Student: The target is a bacterial DUF1877 family protein: MGILTNIVAAEEDEIAAIGESLRPVDEWSGIERRGIDTAKIATLHCLLTGDEFEEAIGAYEPVYVADEGAVVLRIADEVMERLATLDEDALDLVAGELAATEEYELEQWDAEDVQALVMDLADLARLADSQGQSLFVWMHPLLT

The starting nanobody, numbered sequentially, is: EVQLVESGGGLVQAGGSLRLSCVASGIRYIFLDAAWYRQPPGNERDWVATIKVKSTDYADSVKGRFTVSRDNAKNTLYLQMNSLEPEDTATYYCWDGFRDIWGQGTLVTVSS

In silico complex, binder last:
């Protein structure tokens, strides 16, 4: 039914270690949520960059696939940069628009959950930017 | 790709009003920081108005006469221009300051 998602700040050469981890947030700075899939990441990408959804979804091909089924995506540099630079008022506006999209609304994410997600992602993006790192999305098809 | 398309320009008599629109097309789009500029014939492009998430600002020459607004449900930026003067004659451009994208412009001509 659902997926477990960890979004972490890390170095490019750590991708395989992230993919083989049982729970990346135990080892890397990040956030854990349930149900953040590629479509939700791509939707945020579209709002921040202006790309078409079909282009965004295709750009998020996995950078790692573990034998146990975990998948790692790399968040586009432009998306991380914009998350790191937006102020709280702008992030609140982005979160409101994100919550109104089909990808979030139809899966019953309420506006407060989306706002918390966007604020946490922005904090993580700032951390990653300050350390010259990237953001990675680890997704595991566990029913929890 | 994102395109910004201005409309609403035209010929108007001094003292009249126009509302310009700037529509972002073809995507899921949100105006964050945006602005209107204008280029009078034979001159450089001048700043007119800026809209941010919770604030607006205006060039002294248009304060009290022009109002910038946005409607993100329609992906549209507006410039309401009242009490137009011949000196307002220009091509008006919208600018998305977050993505650094310009529209192609709409001509406003104010006759005396």
């Amino acid at each position: 039914m659902g997926i477990l998602t960890n979004i972490v700040a890390a170095e490019e050469d750590e991708i395989a270690a992230i993919g083989e981890s049982l729970r990346p947030v135990d080892e890397w700075s990040g956030i854990e949520r349930r149900g953040i899939d590629t479509a939700k990441i791509a939707t945020l990408h579209c709002l921040l960059t202006g790309d078409e959804f079909e282009e965004a979804i295709g750009a998020y091909e996995p950078v790692y696939v573990a034998d146990e089924g975990a998948v790692v995506l790399r968040i586009a540099d432009e998306v991380m940069e914009r998350l790191a630079t937006l102020d709280e008022d702008a992030l609140d506006l982005v979160a409101g628009e994100l919550a109104a999209t089909e990808e979030y609304e139809l899966e019953q994410w309420d506006a407060e959950d989306v706002q918390a997600l966007v604020m946490d992602l922005a904090d993580l993006a700032r951390l990653a930017d300050s350390q010259g790192q990237s953001l990675f999305v680890w997704m595991h098809p566990l029913l929890t | 790709e994102v395109q910004l398309v201005e409309s609403g320009g035209g010929l108007v008599q001094a003292g009249g009003s126009l509302r310009l629109s700037c529509v972002a097309s073809g995507i899921r789009y949100i105006f964050l920081d945006a602005a209107w500029y204008r280029q009078p014939p034979g001159n450089e492009r001048d700043w007119v108005a800026t809209i941010k998430v919770k604030s607006t600002d205006y060039a002294d020459s248009v304060k009290g006469r022009f109002t910038v607004s946005r409607d993100n449900a329609k992906n549209t930026l507006y410039l309401q221009m009242n009490s137009l003067e011949p000196e307002d004659t220009a091509t008006y451009y919208c600018w998305d300051g977050f993505r650094d994208i310009w529209g192609q412009g709409t001509l406003v001509t104010v006759s005396s």

Tutor: All structures and binding changes here are computed, not measured.

Student: Is complex formation predicted to be favoured or disfavoured by I30A?

Tutor: Disfavoured. The binder's I30, in CDR1, packs against the target's helical residues L93, V94 and E97. Alanine probably leaves that largely hydrophobic patch underfilled, and the mutant has no reliable pose. The starting design remains the incumbent, our best so far.

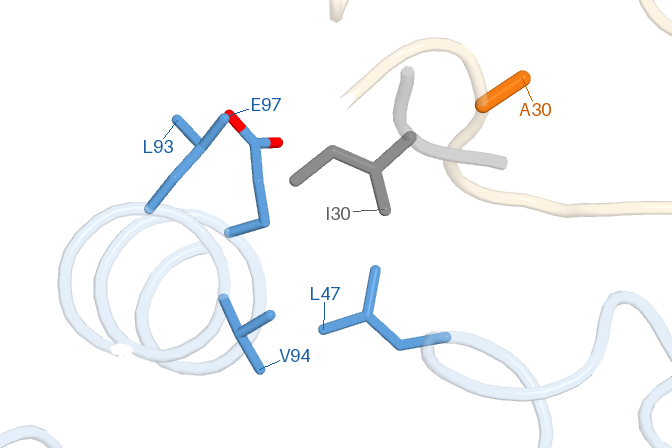
I30A beside target L47, L93, V94 and E97, with the old side chain gray, the new one orange and target residues blue. Each close-up shows one of several predicted models, with close polar atoms joined by dashes; the text follows the consensus of the predictions, so the two can differ.

Student: Relative to the incumbent, is I27L/F31G a tighter or a looser binder?

Tutor: Looser, by prediction. In CDR1, I27 has no steady target contact and F31 only grazes target L93, yet the mutant's placement becomes uncertain. Those contacts explain little. Glycine might loosen the loop, but neither swap can be blamed alone.

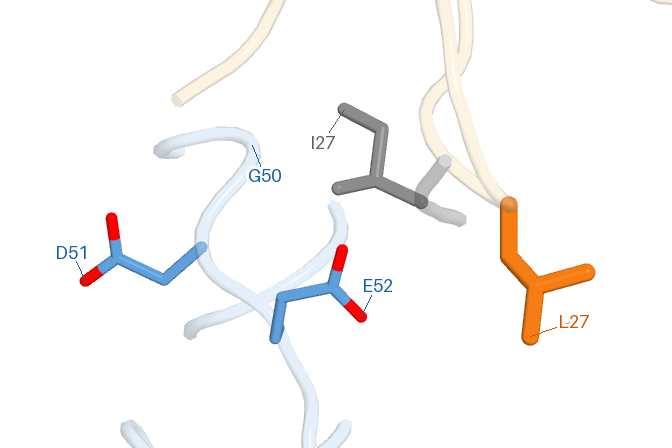
I27L, laid onto the earlier pose, near target G50, D51 and E52.

Student: Does F98W improve binding?

Tutor: No, predicted binding declines. F98, in CDR3, rests against target R82 and L86, and its backbone hydrogen-bonds to R82. Tryptophan is also aromatic, but no convincing pose emerges, perhaps because its larger ring fits poorly.

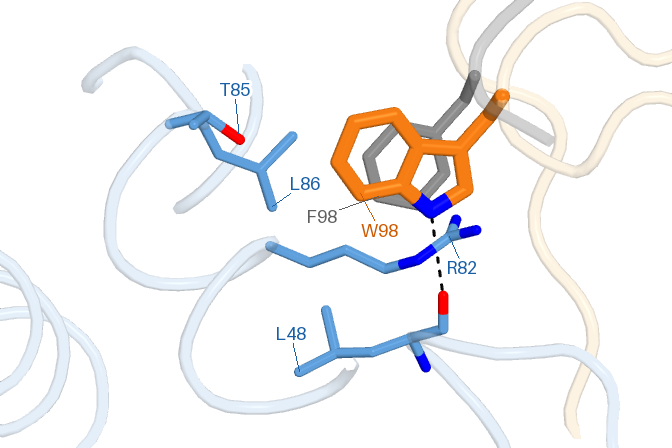
F98W beside target L48, R82, T85 and L86.

Student: Good or bad for binding: K54G?

Tutor: Bad, in the model. K54, in CDR2, packs against target D89 and forms a salt bridge with it. Glycine removes both the charge and the side chain, which plausibly explains why the mutant finds no dependable position.

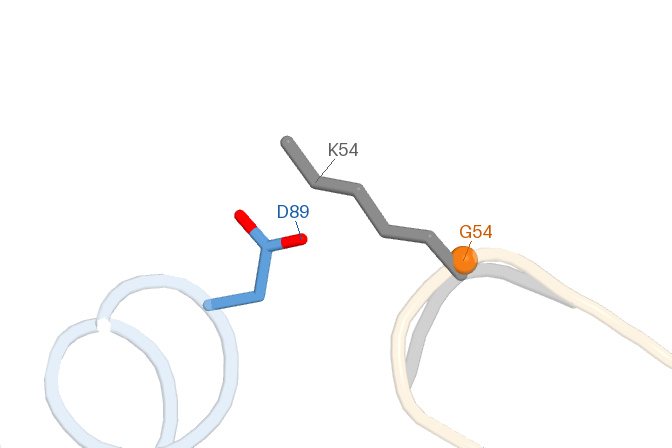
K54G, laid onto the earlier pose, near target D89.

Student: After F98R, how well does the nanobody bind?

Tutor: Probably less well than before, and the modelled pose is unreliable. Arginine replaces the ring lying against target R82 and L86, and would bring a positive charge close to another. Together with the tryptophan result, this suggests that both shape and chemistry matter.

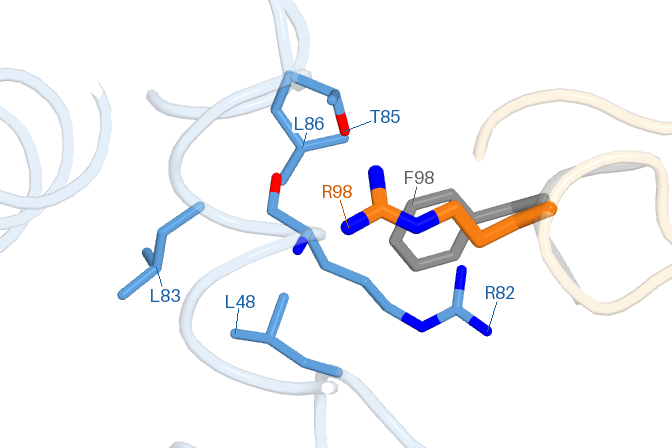
F98R, laid onto the earlier pose, among target L48, R82, L83 and L86.

Student: Does R99K favour or disfavour the complex?

Tutor: It is predicted to disfavour it. R99, in CDR3, hydrogen-bonds to the backbone of target L47. Lysine keeps the charge but yields no trustworthy pose, so the geometry of the hydrogen-bond donor may matter more than charge.

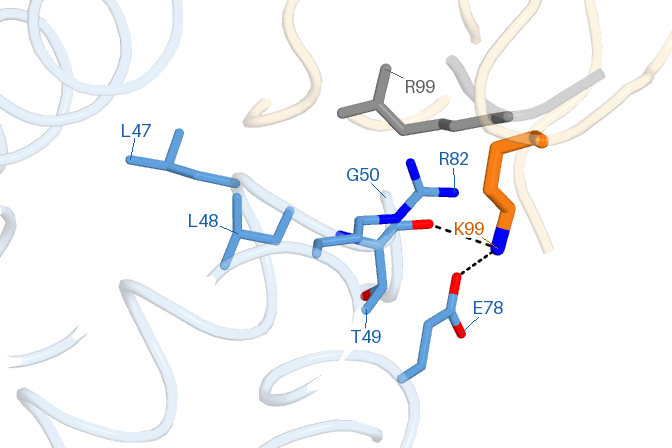
R99K near target L47, T49, G50 and R82.

Student: Is the I30L mutant tighter or looser than the incumbent?

Tutor: Looser, as computed, with no settled pose. Leucine matches isoleucine in size but branches farther from the backbone. Hydrophobicity alone apparently does not preserve the fit against target L93, V94 and E97.

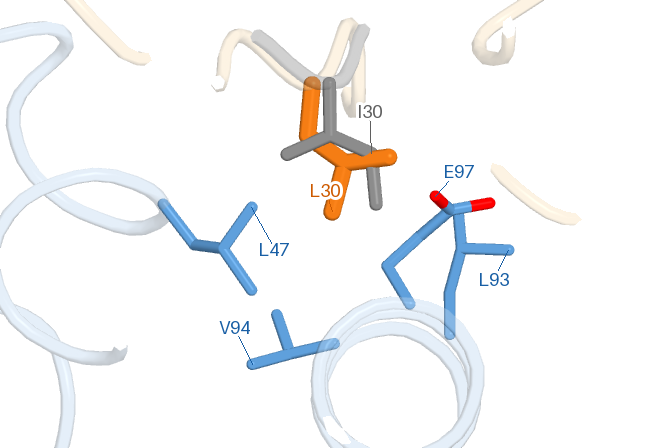
I30L beside target L47, L93, V94 and E97.

Student: Does I27N/I30W bind better than the incumbent?

Tutor: No, predicted binding is on a par, so the incumbent stays. W30 keeps isoleucine's contacts with target L93, V94 and E97, and also packs on L47 and hydrogen-bonds to its backbone. N27 brushes target E52 and F53, while binder L32 loses touch with target V94. A large ring evidently can fit at position 30, at least alongside N27.

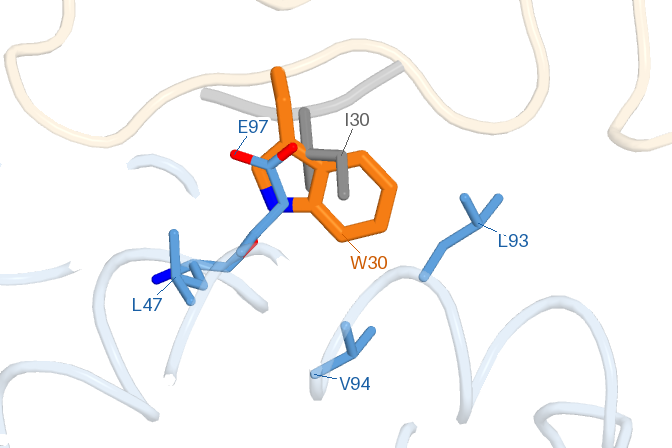
I30W beside target L47, L93, V94 and E97.

Student: Is I27V good or bad for binding?

Tutor: Neither, according to the prediction. I27 has no steady partner, and the smaller valine only skims target E52. This side chain seems peripheral, and we keep the incumbent.

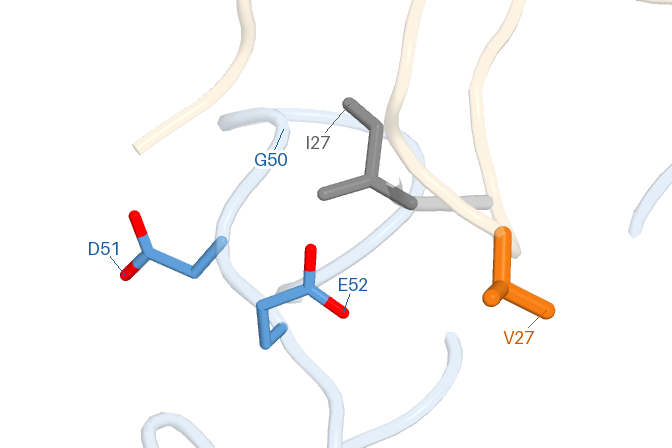
I27V near target G50, D51 and E52.

Student: How well does the binder do after R28N?

Tutor: Probably less well than before. R28, in CDR1, lies along target T43, C46 and L47, hydrogen-bonds to T43 and forms a salt bridge with E103. Asparagine is short and neutral, so it is unlikely to replace that network, and the predicted pose becomes doubtful.

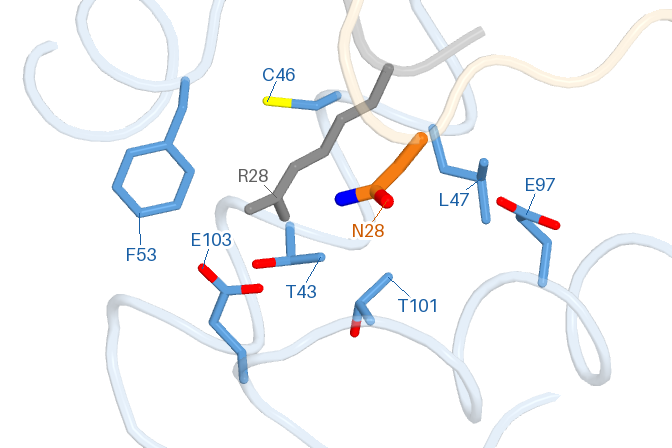
R28N near target T43, C46, L47 and E103.

Student: Is complex formation favoured or disfavoured by R28E?

Tutor: Disfavoured in the prediction, again without a reliable pose. Glutamate would put a negative charge where arginine pairs with target E103. Since neutral asparagine also fares worse, losing arginine's reach and charge may be enough, even without repulsion.

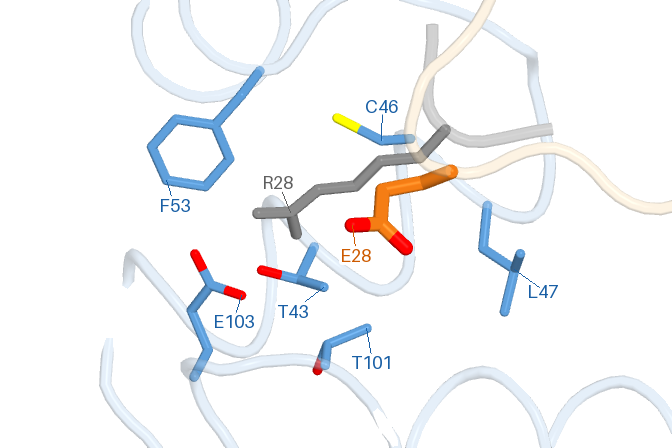
R28E near target T43, C46, L47 and E103.

Student: Does V53R make a tighter or a looser binder?

Tutor: A looser one, we expect. The binder's V53, in CDR2, nestles against target D89, A90 and L93. Arginine might seem to suit the aspartate, but the model cannot place the mutant confidently. A long, charged side chain probably fits badly where compact valine sits.

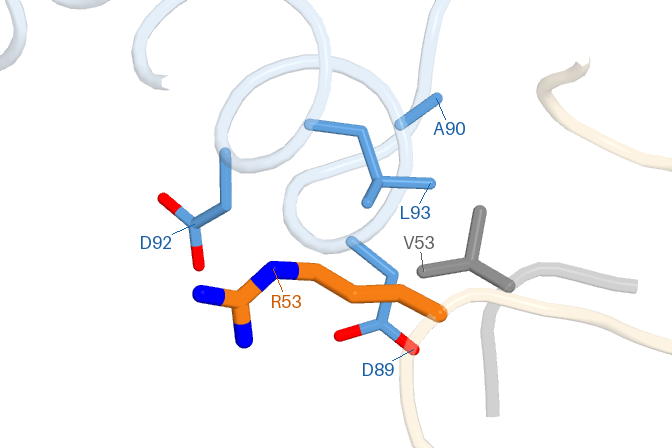
V53R beside target D89, A90, D92 and L93.

Student: Does G26L improve on the incumbent?

Tutor: No, computed binding is about level. G26, in CDR1, has no steady contact, whereas leucine packs on the target's loop residue E52. Binder R99 also gains contact with target G50, but binder L32 loses target V94. There is room for a side chain here, though this swap is not kept.

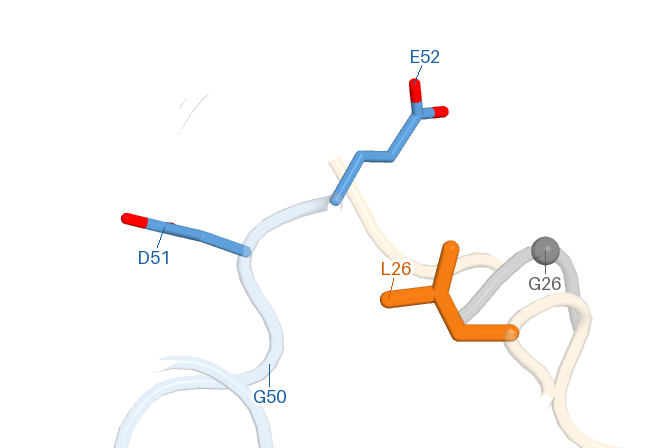
G26L near target G50, D51 and E52.

Student: Good or bad for binding: I27Y/F98R?

Tutor: Bad, by prediction, with an uncertain pose. The mutant replaces peripheral I27 and gives up the ring against target R82 and L86. F98R already fares worse alone, so we learn only that Y27 does not rescue it.

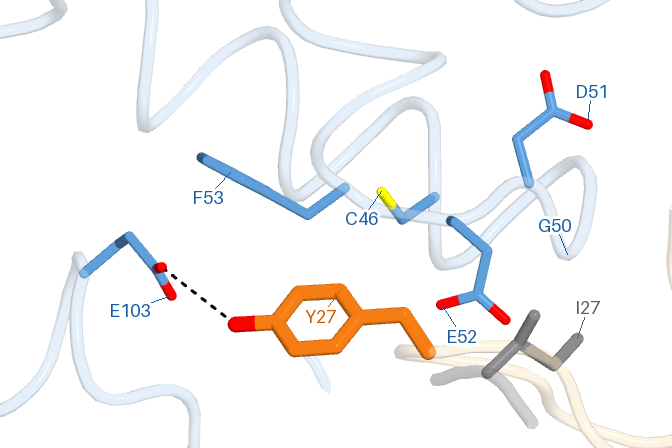
I27Y near target C46, E52, F53 and E103.

Student: After G26Y/R99H, how well does it bind?

Tutor: Probably far better than before, and this mutant becomes the incumbent. Where glycine offered no steady contact, Y26 packs on target C46, E52 and F53 and hydrogen-bonds to the F53 backbone. H99 keeps arginine's hydrogen bond to the target's L47 backbone and adds packing on T49 and G50.

Student: Which swap is responsible?

Tutor: We cannot tell, since neither appears alone. Both rings plausibly add close packing along the same stretch of target. Elsewhere, binder I30 gains target L47, while binder V2 and L32 lose target G50 and V94, respectively.

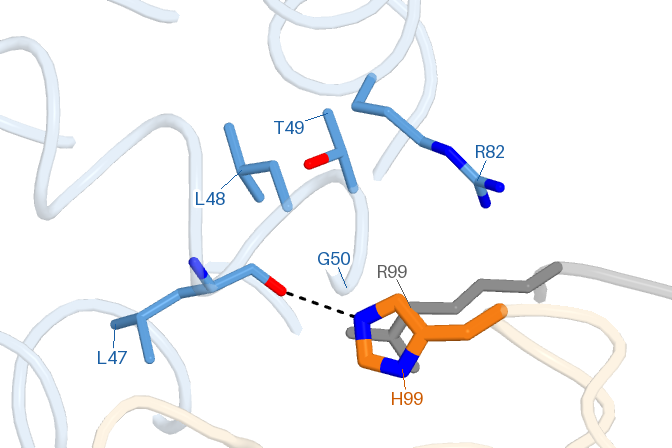
R99H beside target L47, L48, T49, G50 and R82.

Student: Starting from that incumbent, is complex formation favoured or disfavoured by Y26I?

Tutor: Favoured, the prediction says, so I26 is carried forward with H99. Isoleucine keeps the packing on target E52 but gives up tyrosine's contacts with C46 and F53, including the hydrogen bond. The contacts do not explain the gain. A side chain branched near the backbone might steady CDR1, but that is conjecture.

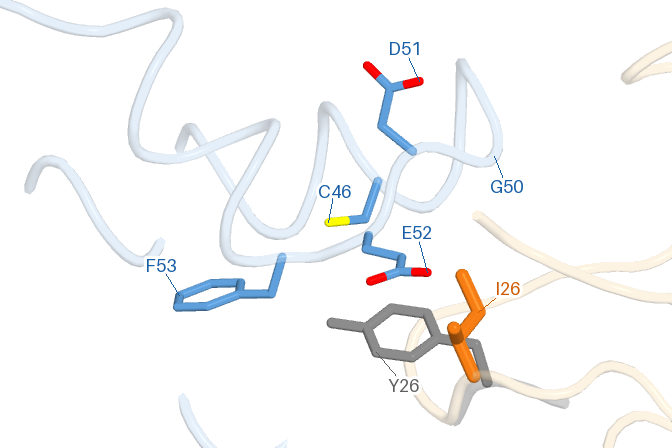
Y26I near target C46, G50, E52 and F53.

Student: Which design is best overall?

Tutor: The G26I/R99H mutant, which has a confidently modelled interface and is predicted to bind far better than the start: EVQLVESGGGLVQAGGSLRLSCVASIIRYIFLDAAWYRQPPGNERDWVATIKVKSTDYADSVKGRFTVSRDNAKNTLYLQMNSLEPEDTATYYCWDGFHDIWGQGTLVTVSS

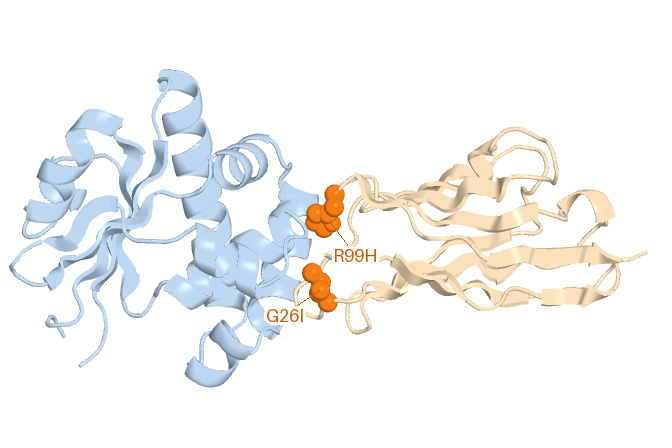
The final complex, with the target pale blue, the binder pale orange and the side chains that differ from the start as orange spheres.

Student: What does this target want from a binder?

Tutor: The predictions favour a close fit to its helices, supported by well-placed positive charges. In CDR1, keep R28, which in the final model packs on target T43, C46 and F53 and pairs with E103. Keep I30 against target L47, L93, V94 and E97, with binder L32 also resting on L93. In CDR2, compact V53 suits target A90 and L93, while K54 pairs with target D89. In CDR3, F98 fits target L48, R82 and L86.

The most favoured combination adds I26, against target E52, and H99, which packs on target T49 and G50 and hydrogen-bonds to the backbone at L47 and G50. Position 27 tolerates valine without predicted benefit.

The predictions argue against asparagine or glutamate at binder position 28, alanine or leucine at 30, arginine at 53, glycine at 54, tryptophan or arginine at 98, lysine at 99, and the I27L/F31G pair. Even conservative swaps can weaken predicted binding here, and extra contacts do not guarantee a gain.